Engineer: What surface does this nanobody cover on its target, an ArsR family transcriptional regulator from Streptomyces?

The target sequence is MVNEQTGRWSFLTGYARVLIVVARDPAIRLCDIAAACHITERTAQNIVTGLEQAGYLRRERAGRRTRYILCLDGTLRHPTEAHLPVRALLELFTRHDGKR

The starting nanobody is QVQLVESGGALVQPGGSLRLSCAASGFTYKYFEDDWYRQAPGKEREWVAGITSFFRSPSYEDSVEGRFTISRDDARNTVYLQMNSLKPEDTAVYYCTKHVFVSRSSPAIYYWGQGTQVTVSS

Predicted complex (target, then binder):
Amino acid sequence: MVNEQTGRWSFLTGYARVLIVVARDPAIRLCDIAAACHITERTAQNIVTGLEQAGYLRRERAGRRTRYILCLDGTLRHPTEAHLPVRALLELFTRHDGKR
Amino acid sequence: QVQLVESGGALVQPGGSLRLSCAASGFTYKYFEDDWYRQAPGKEREWVAGITSFFRSPSYEDSVEGRFTISRDDARNTVYLQMNSLKPEDTAVYYCTKHVFVSRSSPAIYYWGQGTQVTVSS
Repeated sequence: MVNEQTGRWSFLTGYARVLIVVARDPAIRLCDIAAACHITERTAQNIVTGLEQAGYLRRERAGRRTRYILCLDGTLRHPTEAHLPVRALLELFTRHDGKR
Repeated sequence: QVQLVESGGALVQPGGSLRLSCAASGFTYKYFEDDWYRQAPGKEREWVAGITSFFRSPSYEDSVEGRFTISRDDARNTVYLQMNSLKPEDTAVYYCTKHVFVSRSSPAIYYWGQGTQVTVSS
């Protein structure tokens, strides 16, 4: 049985989490997206489809796997963030080592 | 203007190792992805390995994982593919690519090298 803590929230939506996970491994399998984001495969599929329909990612065959290509310059959707590209969101999660 | 030049392809025995290089010039995008593809005679081109400029996280096709390592030297604008434990089925022309996806309404832009031949046979 999975215990849920009522009243908890998080700073990121599932859409943002899927986008980050895919950005880290563009050849990731759907089941591994679901595992990394702590969601069902059905939910992961719905999120990937929504991101693709909005133009934030596309699928490409990579042998027998699907590979994802992200539109890093696509702007965020909400009016308060619409001046920022997806890469700005992703930059919060990159490692900083001073080599850039 | 953009030019990708592969090198390092050779004839090698099974179990051997090779290191491929891909030197880029004229490429000025800050955010891009580097990949290696390969194509054997009579087969479709297939993706082998990739590394993002953003997270610098490598990824691999299942058949090469554990044997191949992709890396990037930003100072030399060069991408490498270290290939160990080579098998006859790794025989192919290997291509490096860079691609950028700058607009949600436009296709990604791909740049390709000329290819370098890797042959694994006894």

Analyst: It covers a set of strands and the neighboring helices and loops. The target's strands offer nonpolar Ile69 beside charged Arg67 and Glu60, while its helices present a patch around Ala23, Leu90 and Glu91. Numbering runs sequentially along each chain, without an antibody scheme. All structures and binding effects here are computed, not measured.

Engineer: Each step builds on the current lead, the best design so far. What does swapping proline 107 to tyrosine in CDR3 do?

Analyst: It is predicted to weaken binding. Pro107 only grazes target Arg58, and the variant has no reliable placement, so contacts cannot explain the loss.

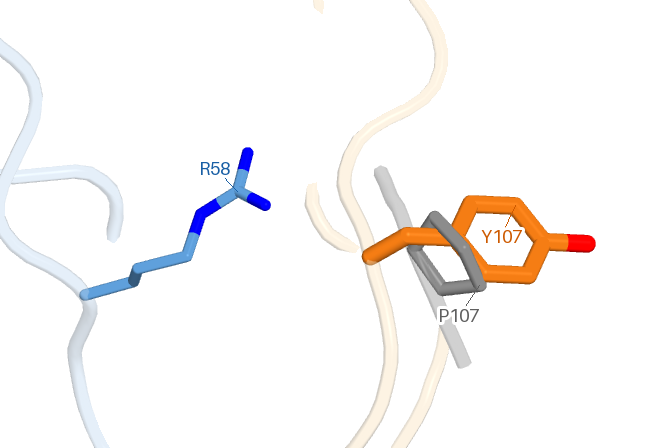
Proline 107 to tyrosine near target Arg58, with the old side chain gray, the new one orange and target residues blue. In every panel, a dashed line is a polar contact in that particular model; the text follows the consensus of the predictions, so the two can differ.

Engineer: And phenylalanine 55 to lysine in CDR2, with arginine 104 to leucine in CDR3?

Analyst: A large predicted loss. In the lead, Phe55 rests against target Ala23, Arg24 and Thr94, and Arg104 hydrogen-bonds to the backbone of target Ala54. Either role could matter, but the variant's position is too uncertain to tell.

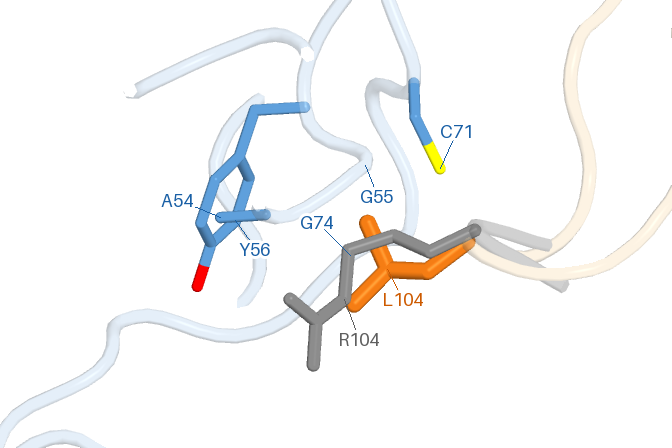
Arginine 104 to leucine, with target Ala54, Gly55, Tyr56, Cys71 and Gly74.

Engineer: What about histidine 99 to valine in CDR3?

Analyst: Computed binding goes up, making this the current lead. Both side chains touch target Ile69, and a nonpolar, beta-branched one may suit that neighbor better. The gain comes even though binder Tyr31 loses its hydrogen bond to target Glu91.

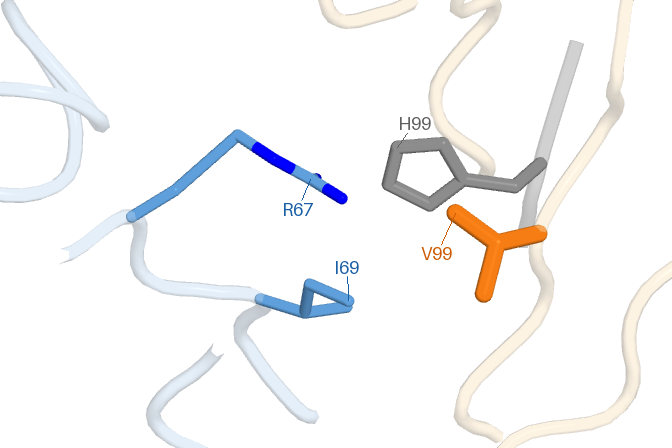
Histidine 99 to valine beside target Arg67 and Ile69.

Engineer: How does aspartate 35 to lysine in CDR1 fare?

Analyst: It is expected to hurt. Asp35 forms a salt bridge with target Arg67. Lysine pairs with target Glu60 instead, but puts positive charge near Arg67, which probably costs more than the new bridge returns.

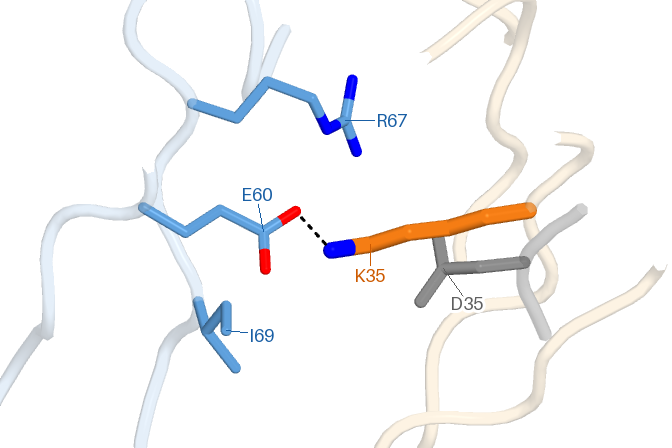
Aspartate 35 to lysine among target Glu60, Arg67 and Ile69.

Engineer: Take phenylalanine 54 to leucine in CDR2, plus valine 99 to isoleucine.

Analyst: The pair is predicted to strengthen binding, and both swaps carry forward. Leu54 keeps contact with target Leu72 and Glu91, and trades target Arg87 for Leu90 and Thr94. Ile99 stays against target Ile69. Binder Tyr31 and framework Tyr37 gain hydrogen bonds to target Glu91 and Glu60, respectively. Neither swap can take the credit alone.

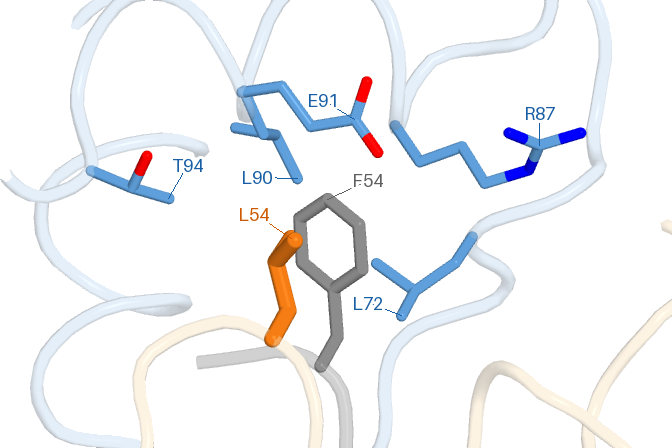
Phenylalanine 54 to leucine, with target Leu72, Arg87, Leu90, Glu91 and Thr94.

Engineer: What of serine 59 to leucine in CDR2?

Analyst: Computed binding goes down. Serine skims the target's Asp25 to Ala27 loop. Leucine settles against Pro26 there, but binder Trp47 leaves target Ala27, and binder Asp62 loses its salt bridge to target Arg29. The extra bulk may displace the framework.

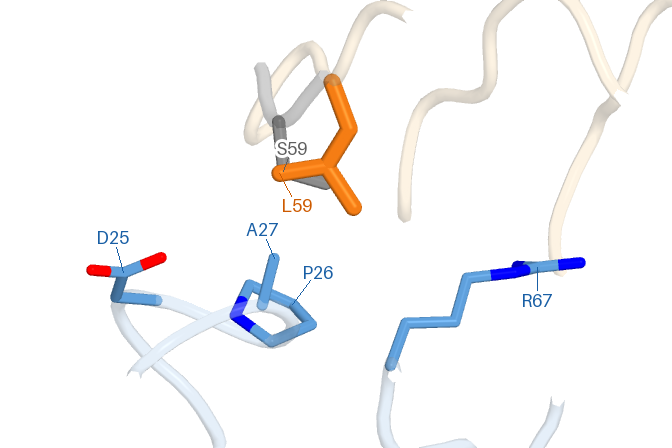
Serine 59 to leucine beside target Asp25, Pro26 and Ala27.

Engineer: And phenylalanine 55 to leucine?

Analyst: Predicted binding is about unchanged, so the lead keeps Phe55. Leucine loses target Phe93 but still reaches Ala23, Arg24 and Thr94, suggesting that this patch does not require a ring.

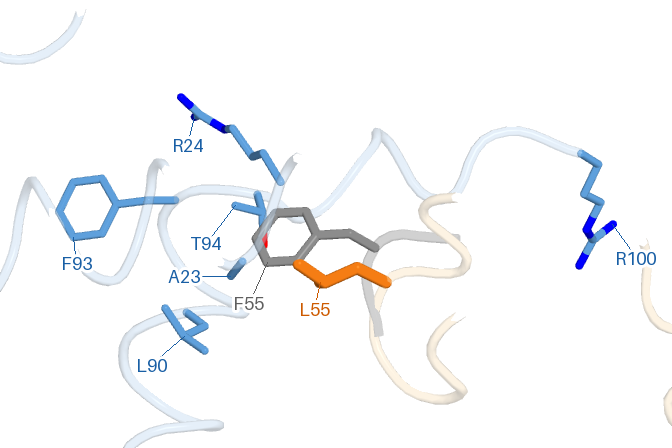
Phenylalanine 55 to leucine, with target Ala23, Arg24, Phe93 and Thr94.

Engineer: How about threonine 52 to glycine in CDR2, with isoleucine 99 to leucine?

Analyst: That design is far less likely to bind, by the model. Thr52 lightly brushes target Ala23 and Pro26, whereas glycine makes no lasting contact. Leu99 still meets target Ile69, but binder Tyr37 lets go of target Glu60. Both swaps remove beta branching, so altered backbone support is a possible cause.

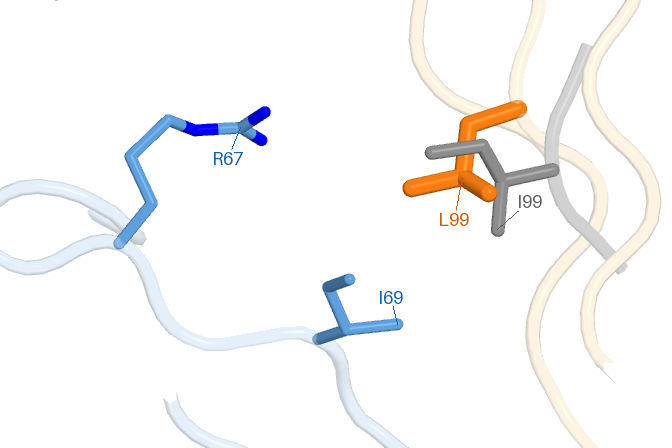
Isoleucine 99 to leucine near target Arg67 and Ile69.

Engineer: What follows from serine 57 to glutamate in CDR2 and alanine 108 to tyrosine in CDR3?

Analyst: Computed binding drops sharply. Ser57 has only a glancing contact with target Arg24, as does Ala108 with target Arg58. No dependable arrangement emerges for the variant, leaving the cause open.

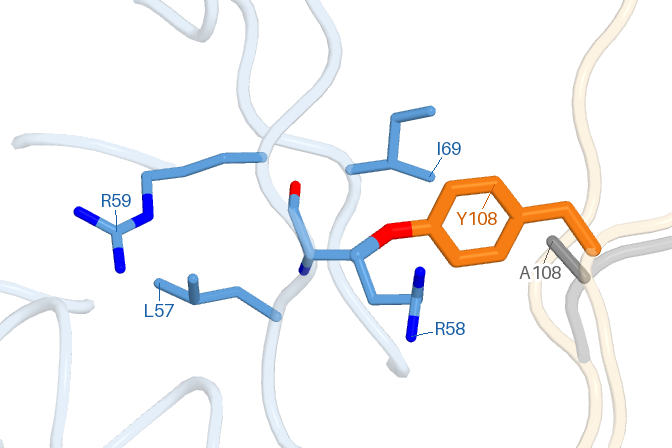
Alanine 108 to tyrosine, with target Leu57, Arg58, Arg59 and Ile69.

Engineer: And valine 102 to phenylalanine with alanine 108 to proline, both in CDR3?

Analyst: A predicted gain, and the pair joins the current lead. The old residues hardly reach the target. Now Phe102 lies against target Asp73, and Pro108 against target Arg58 and Ile69. Fuller packing and a stiffer loop may both contribute, though this step cannot separate the swaps.

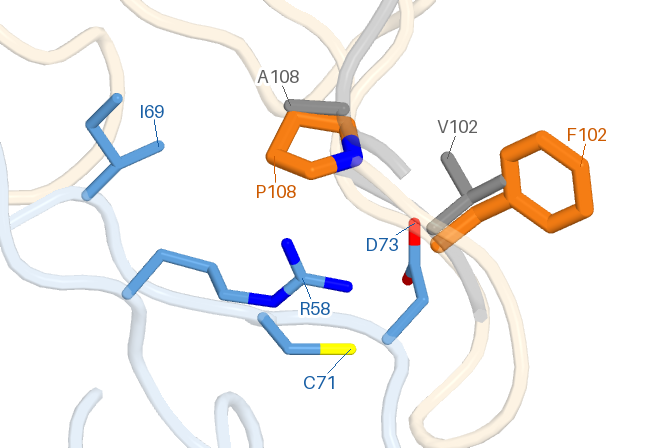
Valine 102 to phenylalanine and alanine 108 to proline, with target Arg58, Ile69, Cys71 and Asp73.

Engineer: Consider glutamate 33 to leucine in CDR1, with phenylalanine 102 to asparagine.

Analyst: Together they are expected to hurt. Leu33 touches target Ile69 but gives up glutamate's salt bridge to target Arg67, while Asn102 still contacts target Asp73. The missing charge pair is a plausible cause, though not an isolated one.

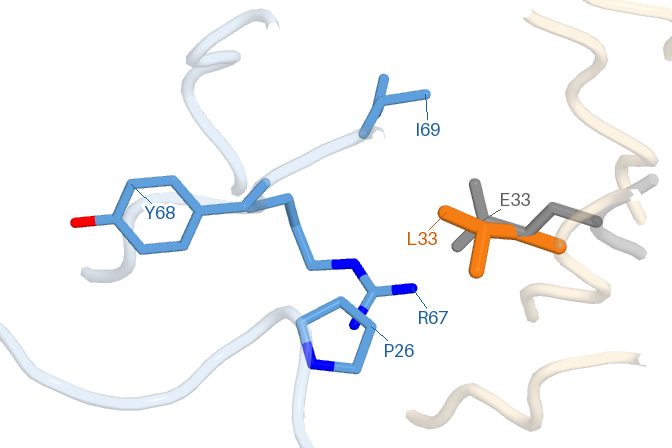
Glutamate 33 to leucine near target Pro26, Arg67, Tyr68 and Ile69.

Engineer: What about phenylalanine 102 to lysine and arginine 104 to phenylalanine?

Analyst: This step is predicted to weaken binding. Lys102 largely loses the packing against target Asp73. Phe104 still covers target Gly55, Tyr56 and Gly74, but cannot make arginine's hydrogen bonds to the backbone of target Ala54 and Thr75. Removing a positive charge near target Arg77 apparently does not compensate.

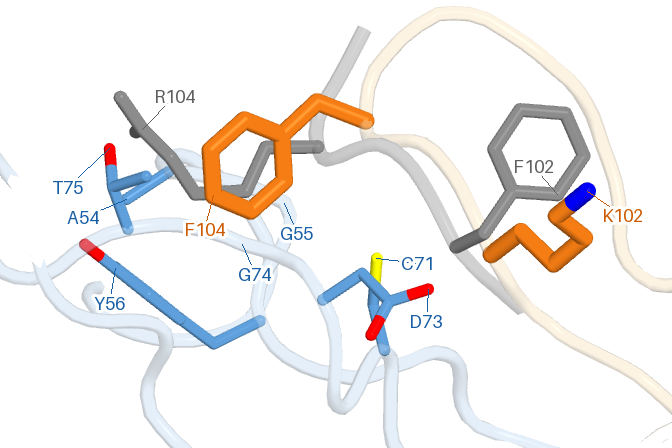
Arginine 104 to phenylalanine and phenylalanine 102 to lysine, with target Ala54, Tyr56, Asp73 and Thr75.

Engineer: How does phenylalanine 101 to proline in CDR3 do?

Analyst: It is a predicted loss. Phe101 nestles among target Leu57, Arg58, Ile69, Leu70 and Cys71, and its backbone hydrogen-bonds to that of target Leu72. Proline only leans on Leu72. It lacks both the aromatic ring and a backbone NH, which may explain the result.

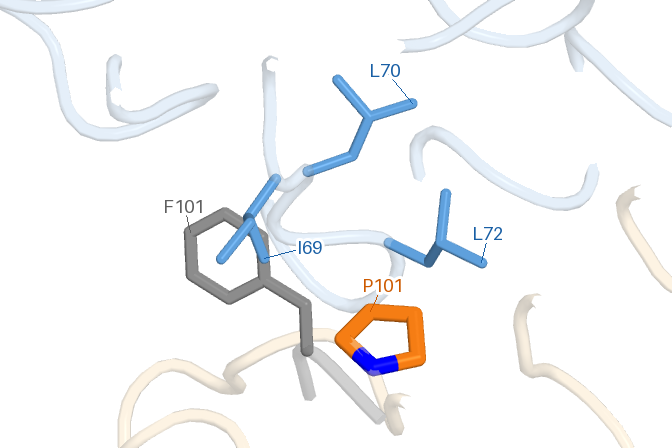
Phenylalanine 101 to proline near target Ile69, Leu70 and Leu72, with the old binder laid onto the new pose.

Engineer: And phenylalanine 55 to threonine with arginine 104 to phenylalanine?

Analyst: The model makes this design less likely to bind. Thr55 gains a backbone hydrogen bond to target His96 but loses target Arg24 and Phe93. Phe104 again forfeits arginine's bonds to the target backbone. Either change could be responsible.

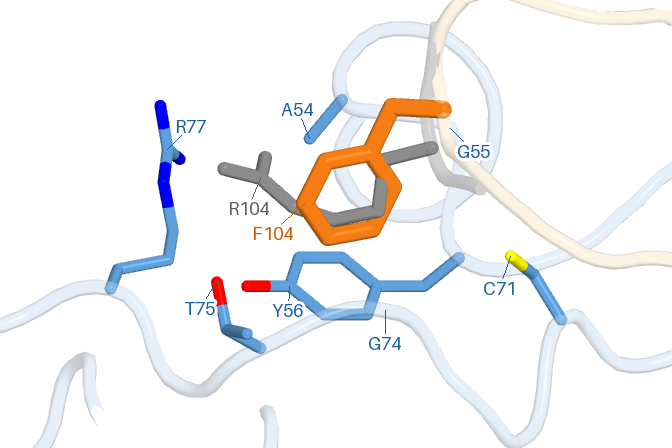
Arginine 104 to phenylalanine, with target Ala54, Tyr56, Thr75 and Arg77.

Engineer: What comes of aspartate 35 to tyrosine plus phenylalanine 102 to glutamine?

Analyst: Computed binding falls. Tyr35 contacts and hydrogen-bonds to target Arg67, but the salt bridge is gone, and Gln102 scarcely reaches target Asp73. A neutral partner may serve Arg67 less well, although the lost ring could also matter.

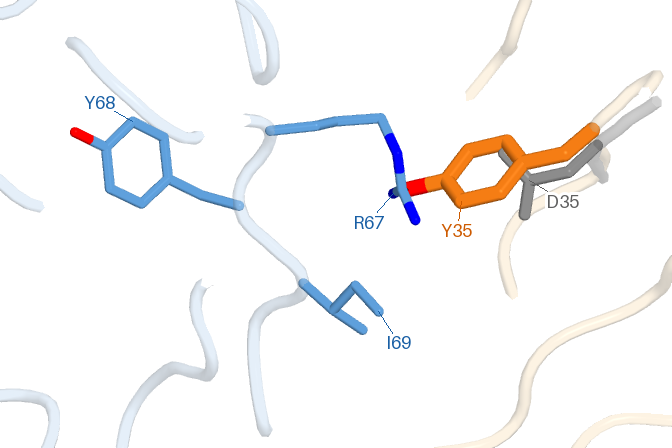
Aspartate 35 to tyrosine beside target Arg67, Tyr68 and Ile69.

Engineer: How about threonine 52 to glutamate with phenylalanine 101 to leucine?

Analyst: They are expected to hurt badly. Glu52 presses more closely on target Ala23 and Pro26, but Leu101 loses target Leu57 and Arg58 and the backbone bond to Leu72. Binder Tyr37 also loses its hydrogen bonds to target Glu60 and Arg67. That happens with Pro101 too, hinting that Phe101 helps seat the wider interface.

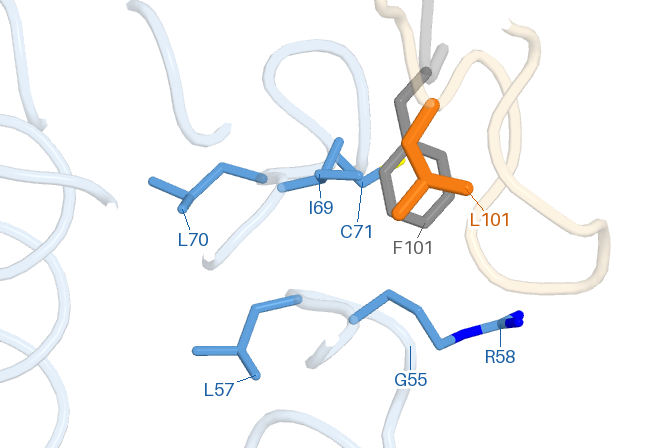
Phenylalanine 101 to leucine among target Leu57, Arg58, Ile69, Leu70 and Cys71.

Engineer: Which design ranks highest overall?

Analyst: The one carrying Leu54, Ile99, Phe102 and Pro108. It is predicted to bind far better than the start, with a confidently modelled interface.

Its sequence is QVQLVESGGALVQPGGSLRLSCAASGFTYKYFEDDWYRQAPGKEREWVAGITSLFRSPSYEDSVEGRFTISRDDARNTVYLQMNSLKPEDTAVYYCTKIVFFSRSSPPIYYWGQGTQVTVSS

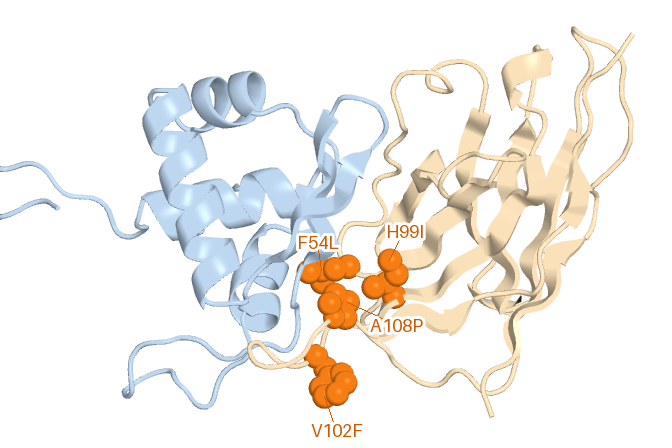
The whole final complex, with the target pale blue, the binder pale orange and side chains that differ from the start as orange spheres.

Engineer: So what does this target want from a binder?

Analyst: On the strands, the predictions favor acidic Glu33 and Asp35 facing target Arg67, a nonpolar, beta-branched residue at binder position 99 against target Ile69, and aromatic Phe101 alongside. Framework Tyr37, Trp47 and Asp62 extend that contact.

On the helices, they favor nonpolar side chains at binder positions 54 and 55, with leucine about as good as phenylalanine at 55. In CDR3 they favor Phe102 and Pro108 as a pair, and keeping Arg104 as a hydrogen-bond donor to the target backbone, though no swap isolates its role.

They disfavor positive charge at binder position 35, leucine at 59, proline at 101 and tyrosine at 107. Paired swaps that replace binder Thr52, or add Glu57 with Tyr108, bring large predicted losses. Extra local contact is not expected to help when it costs established salt bridges or hydrogen bonds to the target backbone.